Reading an antibody interface on the ribonuclease P protein

A tryptophan in a loop is the landmark of this site on the protein component of ribonuclease P from Flavobacteriales. Beside it runs a strand bearing lysines, and nearby lies a helical surface that mixes small residues with charged ones. The binder is an antibody Fv. Both the structures and the outcomes here are computed rather than measured, so every statement about binding is a prediction from a modeled interface.

Target sequence: MPETPSFSFSKSERLKSKKLIEATFAAGQKFKAWPLVAKSMEAELPDDVRCQTLVSVSKRSFKRAVDRNRIKRLMREAWRLHKHTAYAALQKHEKQRALVLIYVGKELPTFEGMQASMQTLIAKMIEALEAPEPPQADPQNHG

Starting design: VH: QITLKESGPTLVKPTQTLTLTCTVSGFDLSKYIFHWIRQPPGKALEWLGVIGMFGHPDYNAAFMSRLTITKDNSKNQVVLTMNNMDPVDTATYYCAREGPQIYALLYWGQGTLVTVSS VL: DIQMTQSPSSLSASVGDRVTITCKASQDIMDDLAWYQQKPGKAPKLLIYDASTRVTGVPDRFSGSGYGTDFTFTISSLQPEDIATYFCQQYFTVPQTFGQGTKLEIK

Co-folded model of the target and the binder:
């Protein structure tokens, strides 16, 4: 791991393309770990970038910008701390993703809860990469 | 074979603490998300809470002051504790698991009826 | 909390009939809606998730549709073994909530 900003979240890791953001919201694969939802879509990104990520909070649920910005900061912090396992899986499978992370909770989150949900969400996304065409149900889990 | 089975007392006196254990087999408990749901006789299902892959619970606010959900990966168990039981808490209690890519409740235990009376 | 309102509360139909049950959410839940069948003394059984996706092994006479707040569950040709109570459930937000159920009987 690098000696300094080993958990940074650089400009190249941020999803900014308006067209790709809209496509990802509309047609991205959905993953859930309450109070987080992810939408993920294949994307062509710079060779050294595995994933570009945007965080979003509904104006419907949080009308004050200060509250939305606080939640977004917690989401970015949790993503920054845990993203490397997602990056390793994307590298292993030679995939690149556009990712939108959406907060759908009704209350301001704790950072502990945000981290637990982020880790679960990442685990679900990795599972989908390792079984890219899963059956409707996992045969092992249905007996 | 995937199984979930609820166990614990079937009779509880008012004010006592209920502890129910969901014992699972046929899968790695640490990789899945578990819910507790109850159904009072003749009534709709009530969602009690959930516990995530990394042991973080979320509870229905209506029960939050009395409710604890934990999981013990080494014992293949998810545990519900509900304090200060009341006759209105009489219900069949279920544990349920989400699917691997199915976020609805795909696997259910058989349920256990808990009666709260003097 | 999101209220889930089912209609009708009970329904009587003949074998071979098309049966329709509706579920209305008090808020937009996207497609985070499931349908369950419950027979007396048994746990609920998941039939449909994400509003319209059948669980593997569920007969194709069972279907679901909808998005947002208005959802429909259909049995295209009622069979005797379909006598049960049917529930919808939202899993968009916590607490997850269930409809009150629709009791389906054979005439």
């Amino acid at each position: 791991m690098p000696e300094t900003p080993s958990f940074s979240f650089s400009k190249s890791e941020r999803l900014k393309s308006k067209k790709l953001i809209e496509a990802t919201f509309a047609a991205g694969q959905k993953f859930k770990a309450w109070p987080l939802v992810a939408k993920s879509m294949e994307a062509e990104l710079p060779d050294d970038v595995r994933c570009q990520t945007l965080v979003s909070v509904s104006k419907r649920s949080f009308k004050r910008a200060v509250d939305r910005n606080r939640i977004k900061r917690l989401m970015r912090e949790a993503w920054r701390l845990h993203k490397h396992t997602a990056y390793a899986a994307l590298q292993k499978h030679e995939k690149q993703r556009a990712l939108v992370l959406i907060y759908v909770g009704k209350e301001l989150p704790t950072f502990e809860g945000m981290q637990a949900s982020m880790q679960t969400l990442i685990a679900k996304m990795i599972e989908a990469l390792e079984a890219p065409e899963p059956p409707q149900a996992d045969p092992q889990n249905h007996g | 074979q995937i199984t979930l089975k609820e166990s614990g007392p079937t009779l509880v006196k008012p004010t006592q603490t209920l502890t129910l254990t969901c014992t699972v087999s046929g899968f790695d408990l640490s990789k899945y998300i578990f819910h507790w749901i109850r159904q009072p006789p003749g009534k709709a299902l009530e969602w009690l809470g959930v516990i995530g892959m990394f042991g973080h619970p979320d509870y229905n606010a209506a029960f939050m002051s009395r409710l604890t959900i934990t999981k013990d990966n080494s014992k293949n168990q998810v545990v519900l504790t509900m304090n200060n039981m009341d006759p209105v808490d009489t219900a069949t209690y279920y544990c349920a698991r989400e699917g691997p890519q199915i976020y609805a409740l795909l696997y259910w235990g058989q349920g256990t009826l808990v009666t709260v009376s003097s | 909390d999101i209220q889930m309102t089912q209609s009708p509360s009970s329904l009587s139909a003949s074998v071979g009939d098309r049966v329709t049950i509706t579920c209305k959410a008090s808020q937009d839940i996207m497609d985070d809606l499931a349908w369950y069948q419950q027979k007396p003394g048994k746990a609920p059984k998941l039939l449909i998730y994400d509003a319209s996706t059948r669980v593997t092994g569920v007969p194709d006479r069972f279907s679901g549709s909808g998005y947002g707040t208005d959802f429909t569950f259909t049995i295209s040709s009622l069979q005797p073994e379909d006598i049960a109570t049917y529930f919808c459930q939202q899993y968009f937000t916590v607490p997850q909530t269930f409809g009150q159920g629709t009791k389906l009987e054979i005439k």

Binder residues carry the prefix H: for the heavy chain or L: for the light chain, and target residues carry none. Numbering is sequential along each chain and follows no antibody scheme. The starting design, our first lead, lays CDR-H2 against the helix, reaches both helix and strand with CDR-H3, and meets Lys30, Lys32 and Trp34 with its light chain. Each mutant is made from the current lead and compared with it.

H:M53P is predicted to bind much more weakly. In CDR-H2, H:Met53 lies across Thr120, Ala123 and Lys124 of the helix, whereas the proline mutant cannot be placed reliably on the target. Proline lacks methionine's flexible reach and also constrains the backbone, and either difference could be responsible.

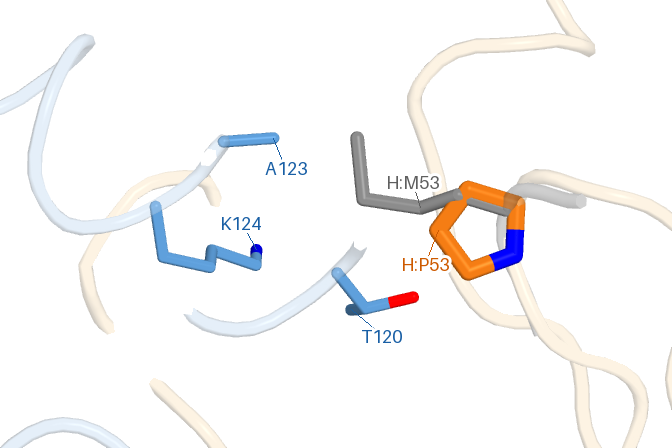
H:M53P is laid onto the earlier pose, with the old side chain in gray, the new one in orange, and target Thr120, Ala123 and Lys124 in blue. These views use one predicted model apiece and draw its polar contacts as dashes; a bond that most other predictions lack is treated as absent in the text.

With H:D58E + H:Y103D, computed binding goes up. In CDR-H2, H:Asp58 only grazes Trp34, while the longer glutamate rests against it. In CDR-H3, H:Tyr103 gives up its packing with Phe31, Lys32 and Lys124, and the aspartate forms a salt bridge to Lys124. Elsewhere, H:Gln101 gains a hydrogen bond to the Lys124 backbone, L:Phe92 gains a backbone hydrogen bond to Lys32 and contact with Val104, and L:Thr93 stops packing against Trp34. Longer reach and charge pairing are both plausible benefits, but their shares cannot be separated. This mutant becomes the current lead.

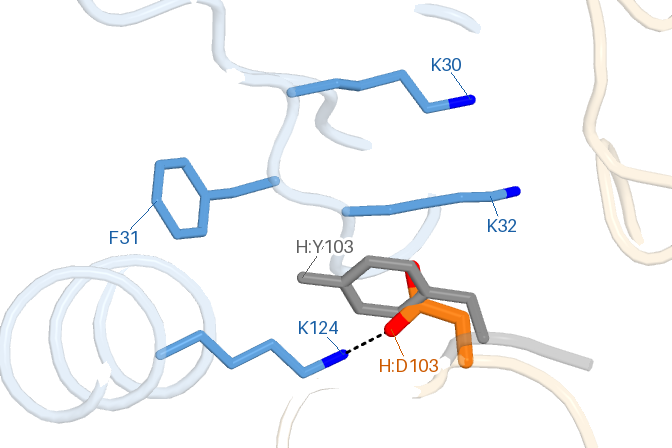
H:Y103D is shown with target Lys30, Phe31, Lys32 and Lys124.

H:I33V + H:E98Y ranks far lower. In the current lead, H:Ile33 of CDR-H1 brushes Thr120 and Lys124, and H:Glu98 of CDR-H3 forms a salt bridge with Lys124. The mutant has no dependable bound structure. Replacing a charge partner with a bulky neutral ring is a likely cost, although the shorter valine may contribute.

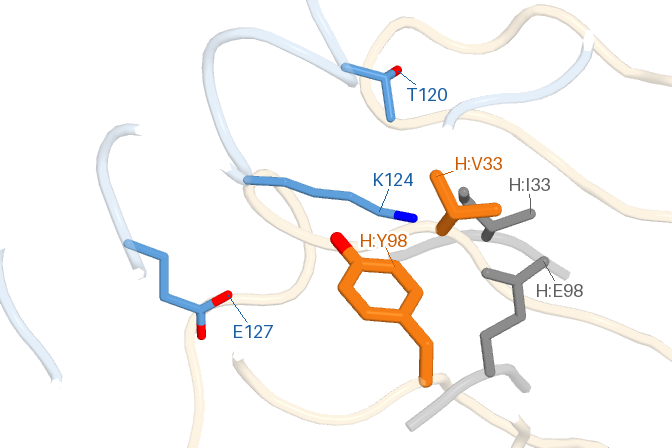
H:I33V + H:E98Y is shown with target Thr120, Lys124 and Glu127.

H:E98D + L:D31Y + L:V94M is predicted to destabilize the complex severely. H:Asp98 still pairs with Lys124, and L:Met94 in CDR-L3 meets Trp34 as the valine does. In CDR-L1, however, the salt bridge from L:Asp31 to Lys30 gives way to simple packing by tyrosine. H:Gln101 also loses its hydrogen bonds to Glu127 and the Lys124 backbone. These polar losses may explain the drop, but no single mutation can be blamed.

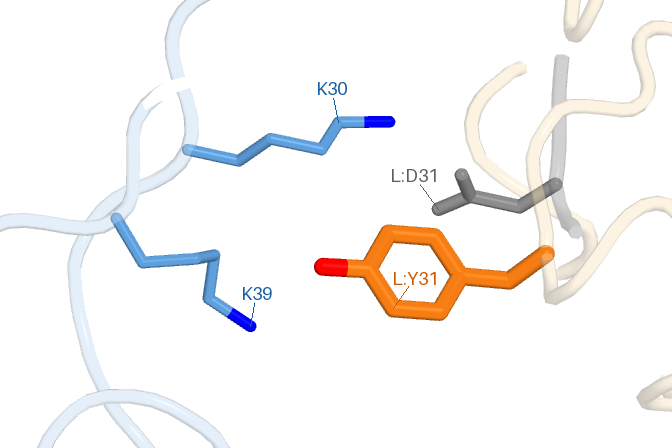
L:D31Y is shown with target Lys30 and Lys39.

For H:H56S + L:V94L, computed binding goes down. The ring of H:His56 in CDR-H2 sits against Ala116, which serine scarcely reaches, while L:Leu94 preserves the contact with Trp34. H:Asp103 picks up packing with Lys32, but H:Gln101 again loses its hydrogen bonds to the helix. Alanine projects so little that a partner must reach in to cover it, which makes the small serine a suspect, though this pair alone cannot settle the matter.

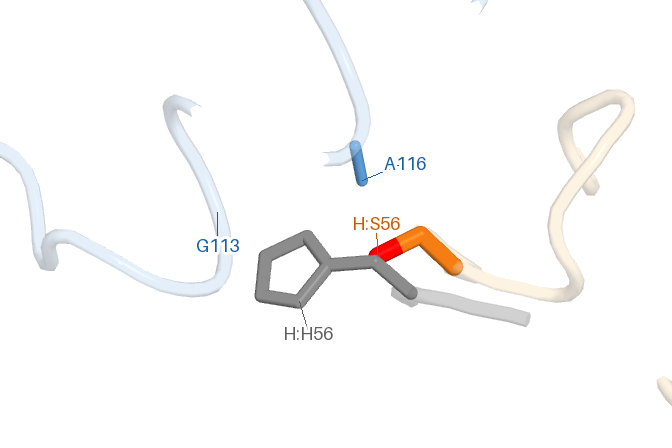
H:H56S is shown with target Gly113 and Ala116.

H:M53Y + H:D103Q is predicted to be very harmful. It replaces both the methionine lying on Thr120, Ala123 and Lys124 and the aspartate paired with Lys124, and no trustworthy binding arrangement emerges. A rigid ring may fit poorly where methionine can bend, and neutral glutamine cannot form a salt bridge.

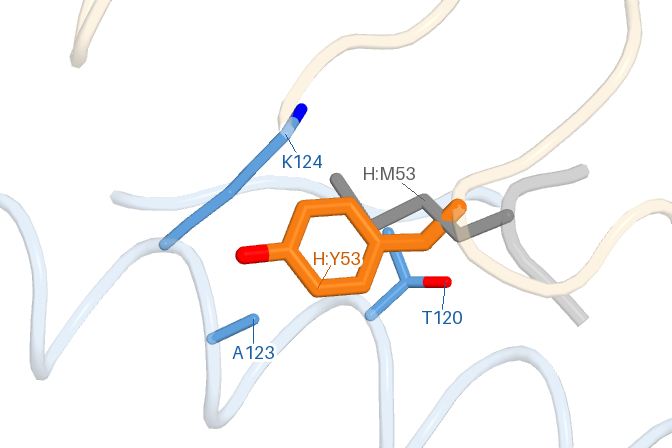
H:M53Y is shown with target Thr120, Ala123 and Lys124.

H:M53T + L:Y91F ranks far below the current lead, and its position on the target is uncertain. Threonine is short and branched, a poor shape for spanning the helix as methionine does. L:Tyr91 in CDR-L3 has only a glancing contact with Lys32 here, but losing its hydroxyl may still matter. Proline, tyrosine and threonine at H:53 all accompany large predicted losses, suggesting a need for a long, flexible, nonpolar side chain, though only proline is tested alone.

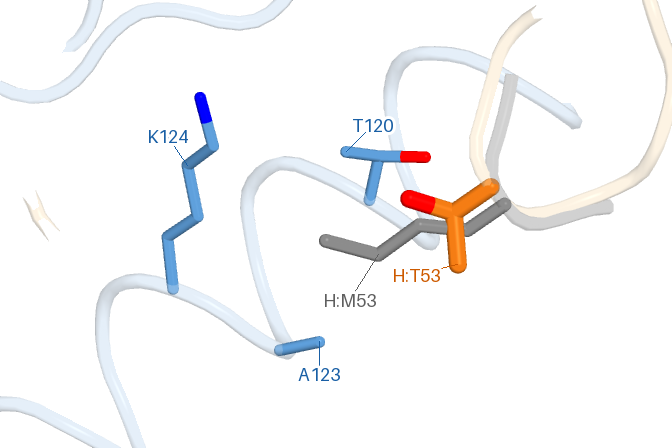
H:M53T is shown with target Thr120, Ala123 and Lys124.

L:V94L by itself is predicted to be harmless, with binding about unchanged. Leucine and valine both offer an aliphatic surface to Trp34, and the current lead keeps its valine. This is a useful control: since leucine is neutral in the same background, the predicted loss with H:H56S + L:V94L probably comes from the serine.

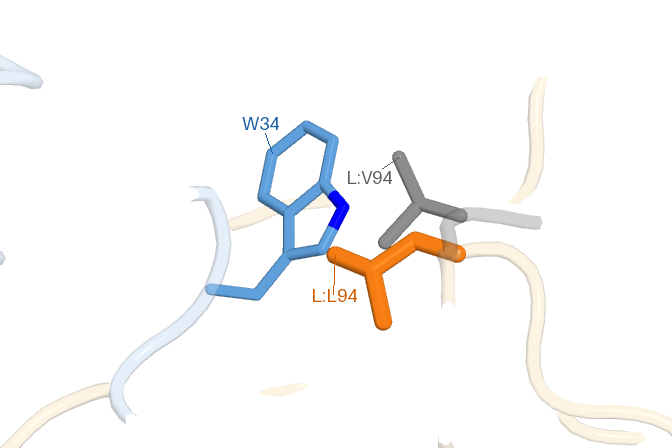
L:V94L is shown with target Trp34.

With H:D103F, computed binding falls sharply. Phenylalanine cannot replace the aspartate's salt bridge to Lys124, and the mutant finds no convincing fit. Ring size is an unlikely explanation, because the starting design accommodates tyrosine here. A more consistent inference is that this position, between Lys32 and Lys124, suits a wholly nonpolar side chain poorly.

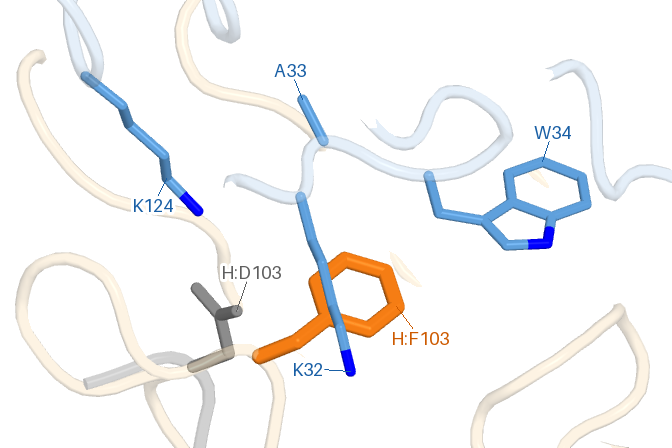
H:D103F is shown with target Lys32, Ala33, Trp34 and Lys124.

H:E58Y is predicted to bind more tightly. Where glutamate contacts Trp34, tyrosine covers both Trp34 and Pro35. Aromatic rings pair well with indole and proline rings, which probably accounts for the gain. The surroundings adjust too, with new packing of H:Ile33 against Thr120, H:Phe54 against Ala116, and H:Asp103 against Lys32. Meanwhile L:Phe92 leaves Val104, and L:Thr93 loses a hydrogen bond to Trp34. The tyrosine is carried forward into the current lead.

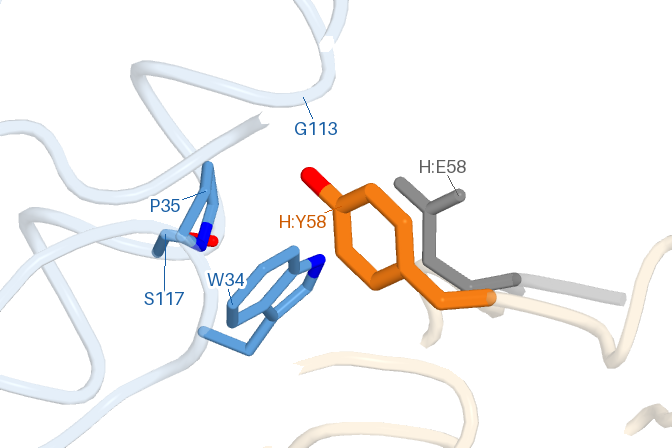
H:E58Y is shown with target Trp34, Pro35, Gly113 and Ser117.

H:F54Y + H:L106T + L:F92M ranks about level with the current lead. Tyrosine at H:54 in CDR-H2 covers Ala116, Gln119 and Thr120 just as phenylalanine does. Neither residue at H:106 in CDR-H3 makes lasting contact with the target, and both at L:92 in CDR-L3 only skim Lys32 and Trp34. The unchanged contacts fit the unchanged prediction, and none of these mutations is kept.

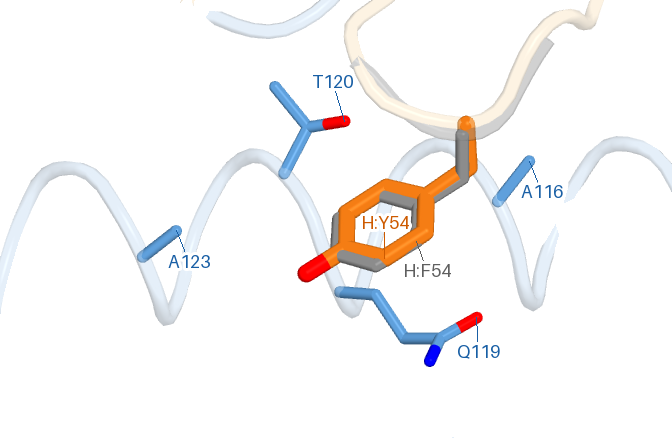
H:F54Y is shown with target Ala116, Gln119, Thr120 and Ala123.

H:P100G + H:D103Y + L:M30E is predicted to stabilize the complex. In CDR-H3, H:Pro100 hardly reaches Glu127, whereas glycine makes a backbone hydrogen bond to Lys124. Proline makes such a bond in the starting design, so this is not unique to glycine. The restored H:Tyr103 lies against Phe31, Lys32 and Lys124, and the salt bridges to Lys124 from H:Asp103 and H:Glu98 disappear. In CDR-L1, the marginal contact of L:Met30 with Lys30 becomes a salt bridge from glutamate.

Lysine offers both a charged tip and a hydrocarbon stem, so an acid or a ring can each be a reasonable partner. That may be why exchanging tyrosine and aspartate at H:103 in either direction can be part of a predicted gain. The credit belongs to the combination, and all three mutations enter the current lead.

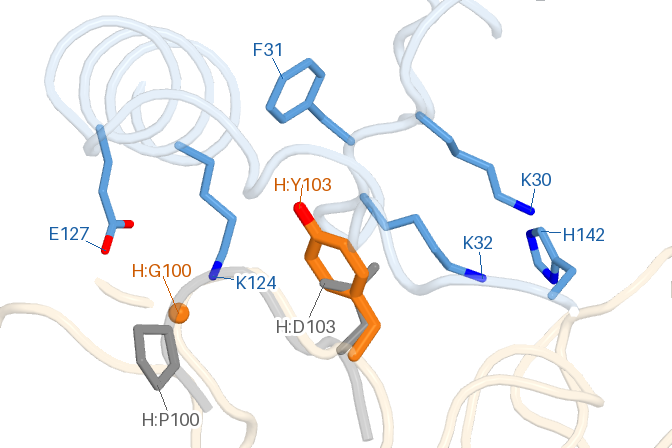
H:D103Y + H:P100G is shown with target Lys30, Phe31, Lys32, Lys124 and Glu127.

H:Y58W + H:G100Y is predicted to bind more weakly. H:Trp58 keeps the packing with Trp34 and Pro35, reaches Gly113, and forms a hydrogen bond to the Trp34 backbone. H:Tyr100 trades glycine's bond to Lys124 for hydrogen bonds to the backbone of Glu127 and Ala131, and lies against those residues, Pro134 and Pro135. The binder shifts, however, and H:Phe54 loses Ala116. The bulkier rings may win their new contacts at the expense of the overall fit, a reminder that added contacts need not improve a design.

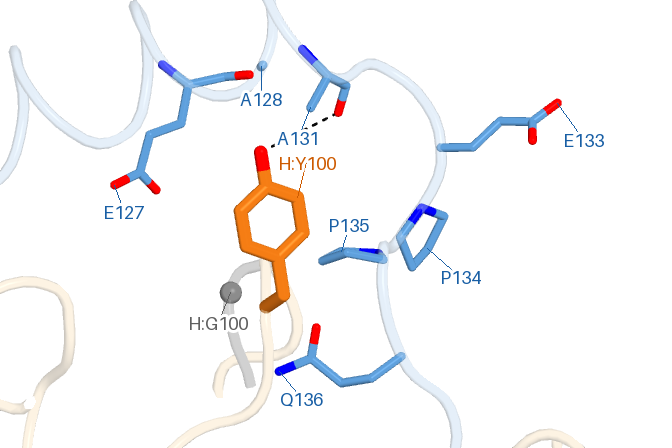
H:G100Y is shown with the old binder laid onto the new pose, near target Glu127, Ala131, Pro134 and Pro135.

For H:Y103F + L:Y91F, computed binding goes down steeply. In the current lead, H:Tyr103 rests on Phe31, Lys32 and Lys124, and L:Tyr91 makes a backbone hydrogen bond to Lys32. Each mutation removes only a hydroxyl, yet the complex can no longer be modeled with confidence. The contacts do not explain this, since phenylalanine could in principle make them all. The result does echo that of H:D103F.

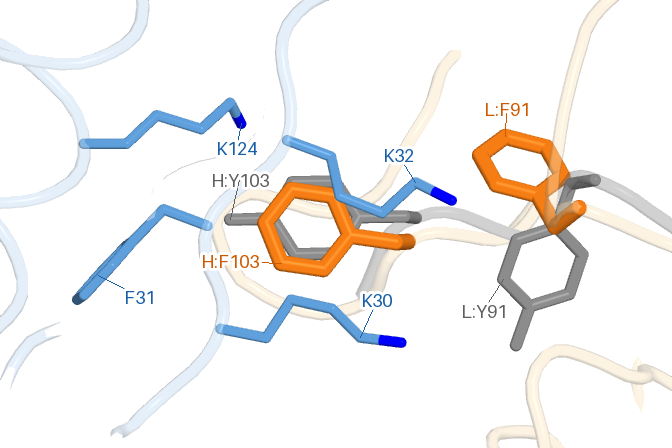
H:Y103F + L:Y91F is laid onto the earlier pose beside target Lys30, Phe31, Lys32 and Lys124.

H:F54I + L:D32Y is predicted to destabilize the complex greatly. The ring of H:Phe54 covers Ala116, Gln119 and Thr120, while L:Asp32 in CDR-L1 forms salt bridges with Lys30 and Lys32. The mutant yields no reliable placement. Isoleucine lacks the broad flat face and tyrosine lacks the charge, so the hold on the helix, the strand or both may suffer.

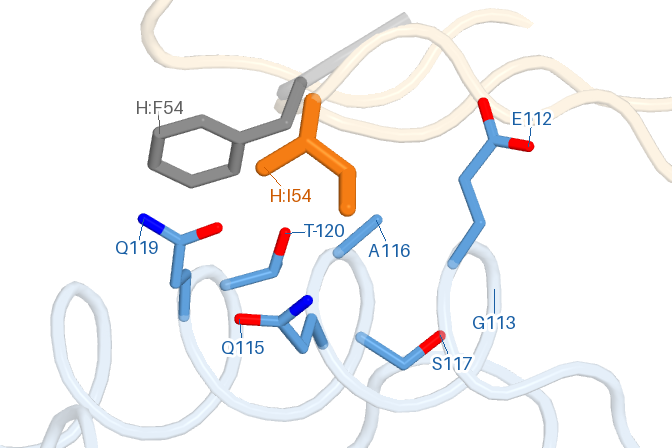
H:F54I is laid onto the earlier pose beside target residues including Ala116, Gln119 and Thr120.

H:Y58H + L:T93Y ranks lower. Histidine retains the contact with Trp34 but loses Pro35. In CDR-L3, L:Tyr93 touches Trp34 as threonine does and also reaches Lys106. Uncovering Pro35 is a plausible cost that agrees with the H:E58Y result, though the larger residue at L:93 could also be responsible.

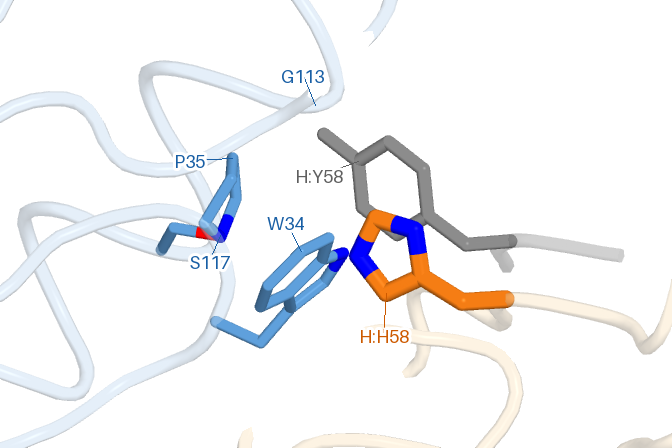
H:Y58H is shown with target Trp34, Pro35, Gly113 and Ser117.

H:H56A + H:Y103F + L:E30D is predicted to bind far more weakly, and its bound arrangement is unresolved. Alanine removes the ring that covers Gly113 and Ala116, phenylalanine strips the hydroxyl from the residue lying on Phe31, Lys32 and Lys124, and aspartate shortens the acid that pairs with Lys30. Any of these could contribute, but every mutant with phenylalanine at H:103 shows a large predicted loss.

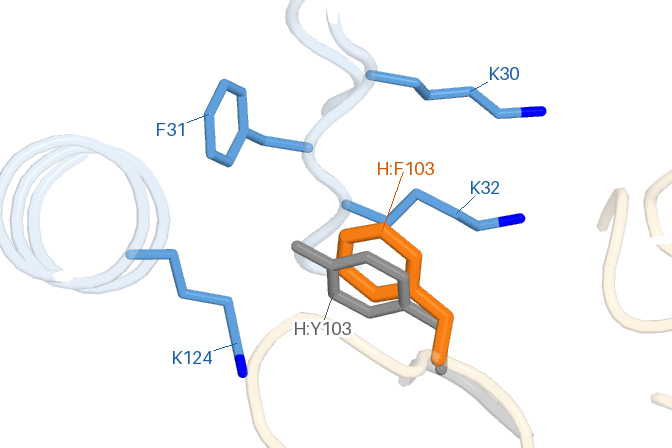
H:Y103F is laid onto the earlier pose beside target Lys30, Phe31, Lys32 and Lys124.

The best design overall is therefore the lead produced by H:P100G + H:D103Y + L:M30E. Because H:103 returns to tyrosine, its net difference from the start is H:D58Y + H:P100G + L:M30E. It is predicted to bind much more tightly than the starting design, and its interface is modeled with confidence.

Final design: VH: QITLKESGPTLVKPTQTLTLTCTVSGFDLSKYIFHWIRQPPGKALEWLGVIGMFGHPYYNAAFMSRLTITKDNSKNQVVLTMNNMDPVDTATYYCAREGGQIYALLYWGQGTLVTVSS VL: DIQMTQSPSSLSASVGDRVTITCKASQDIEDDLAWYQQKPGKAPKLLIYDASTRVTGVPDRFSGSGYGTDFTFTISSLQPEDIATYFCQQYFTVPQTFGQGTKLEIK

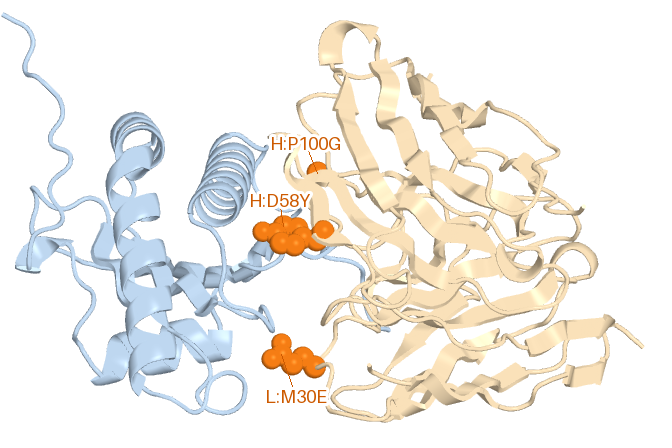
The whole final complex is shown with the target in pale blue, the binder in pale orange, and the side chains that differ from the start as orange spheres.

What does this target want from a binder? At the loop, the predictions favor a tyrosine at H:58 that covers Trp34 and Pro35, with valine or leucine at L:94 also meeting Trp34. At the strand, they favor a cluster of acids, L:Glu30, L:Asp31 and L:Asp32, facing Lys30 and Lys32. Along the helix, they favor flexible methionine at H:53, phenylalanine or tyrosine at H:54, and histidine over a small residue at H:56, while H:Gly100 and H:Gln101 supply hydrogen bonds around Lys124 and Glu127. Between strand and helix, H:103 is served by tyrosine for packing or, in another context, aspartate for charge pairing.

The clearest things to avoid, by these predictions, are proline at H:53 and phenylalanine at H:103. With less certainty, because the evidence comes from combined mutations, they also disfavor replacing the lysine-facing acids with tyrosine, and adding bulk at H:58 and H:100 that shifts the binder on the target.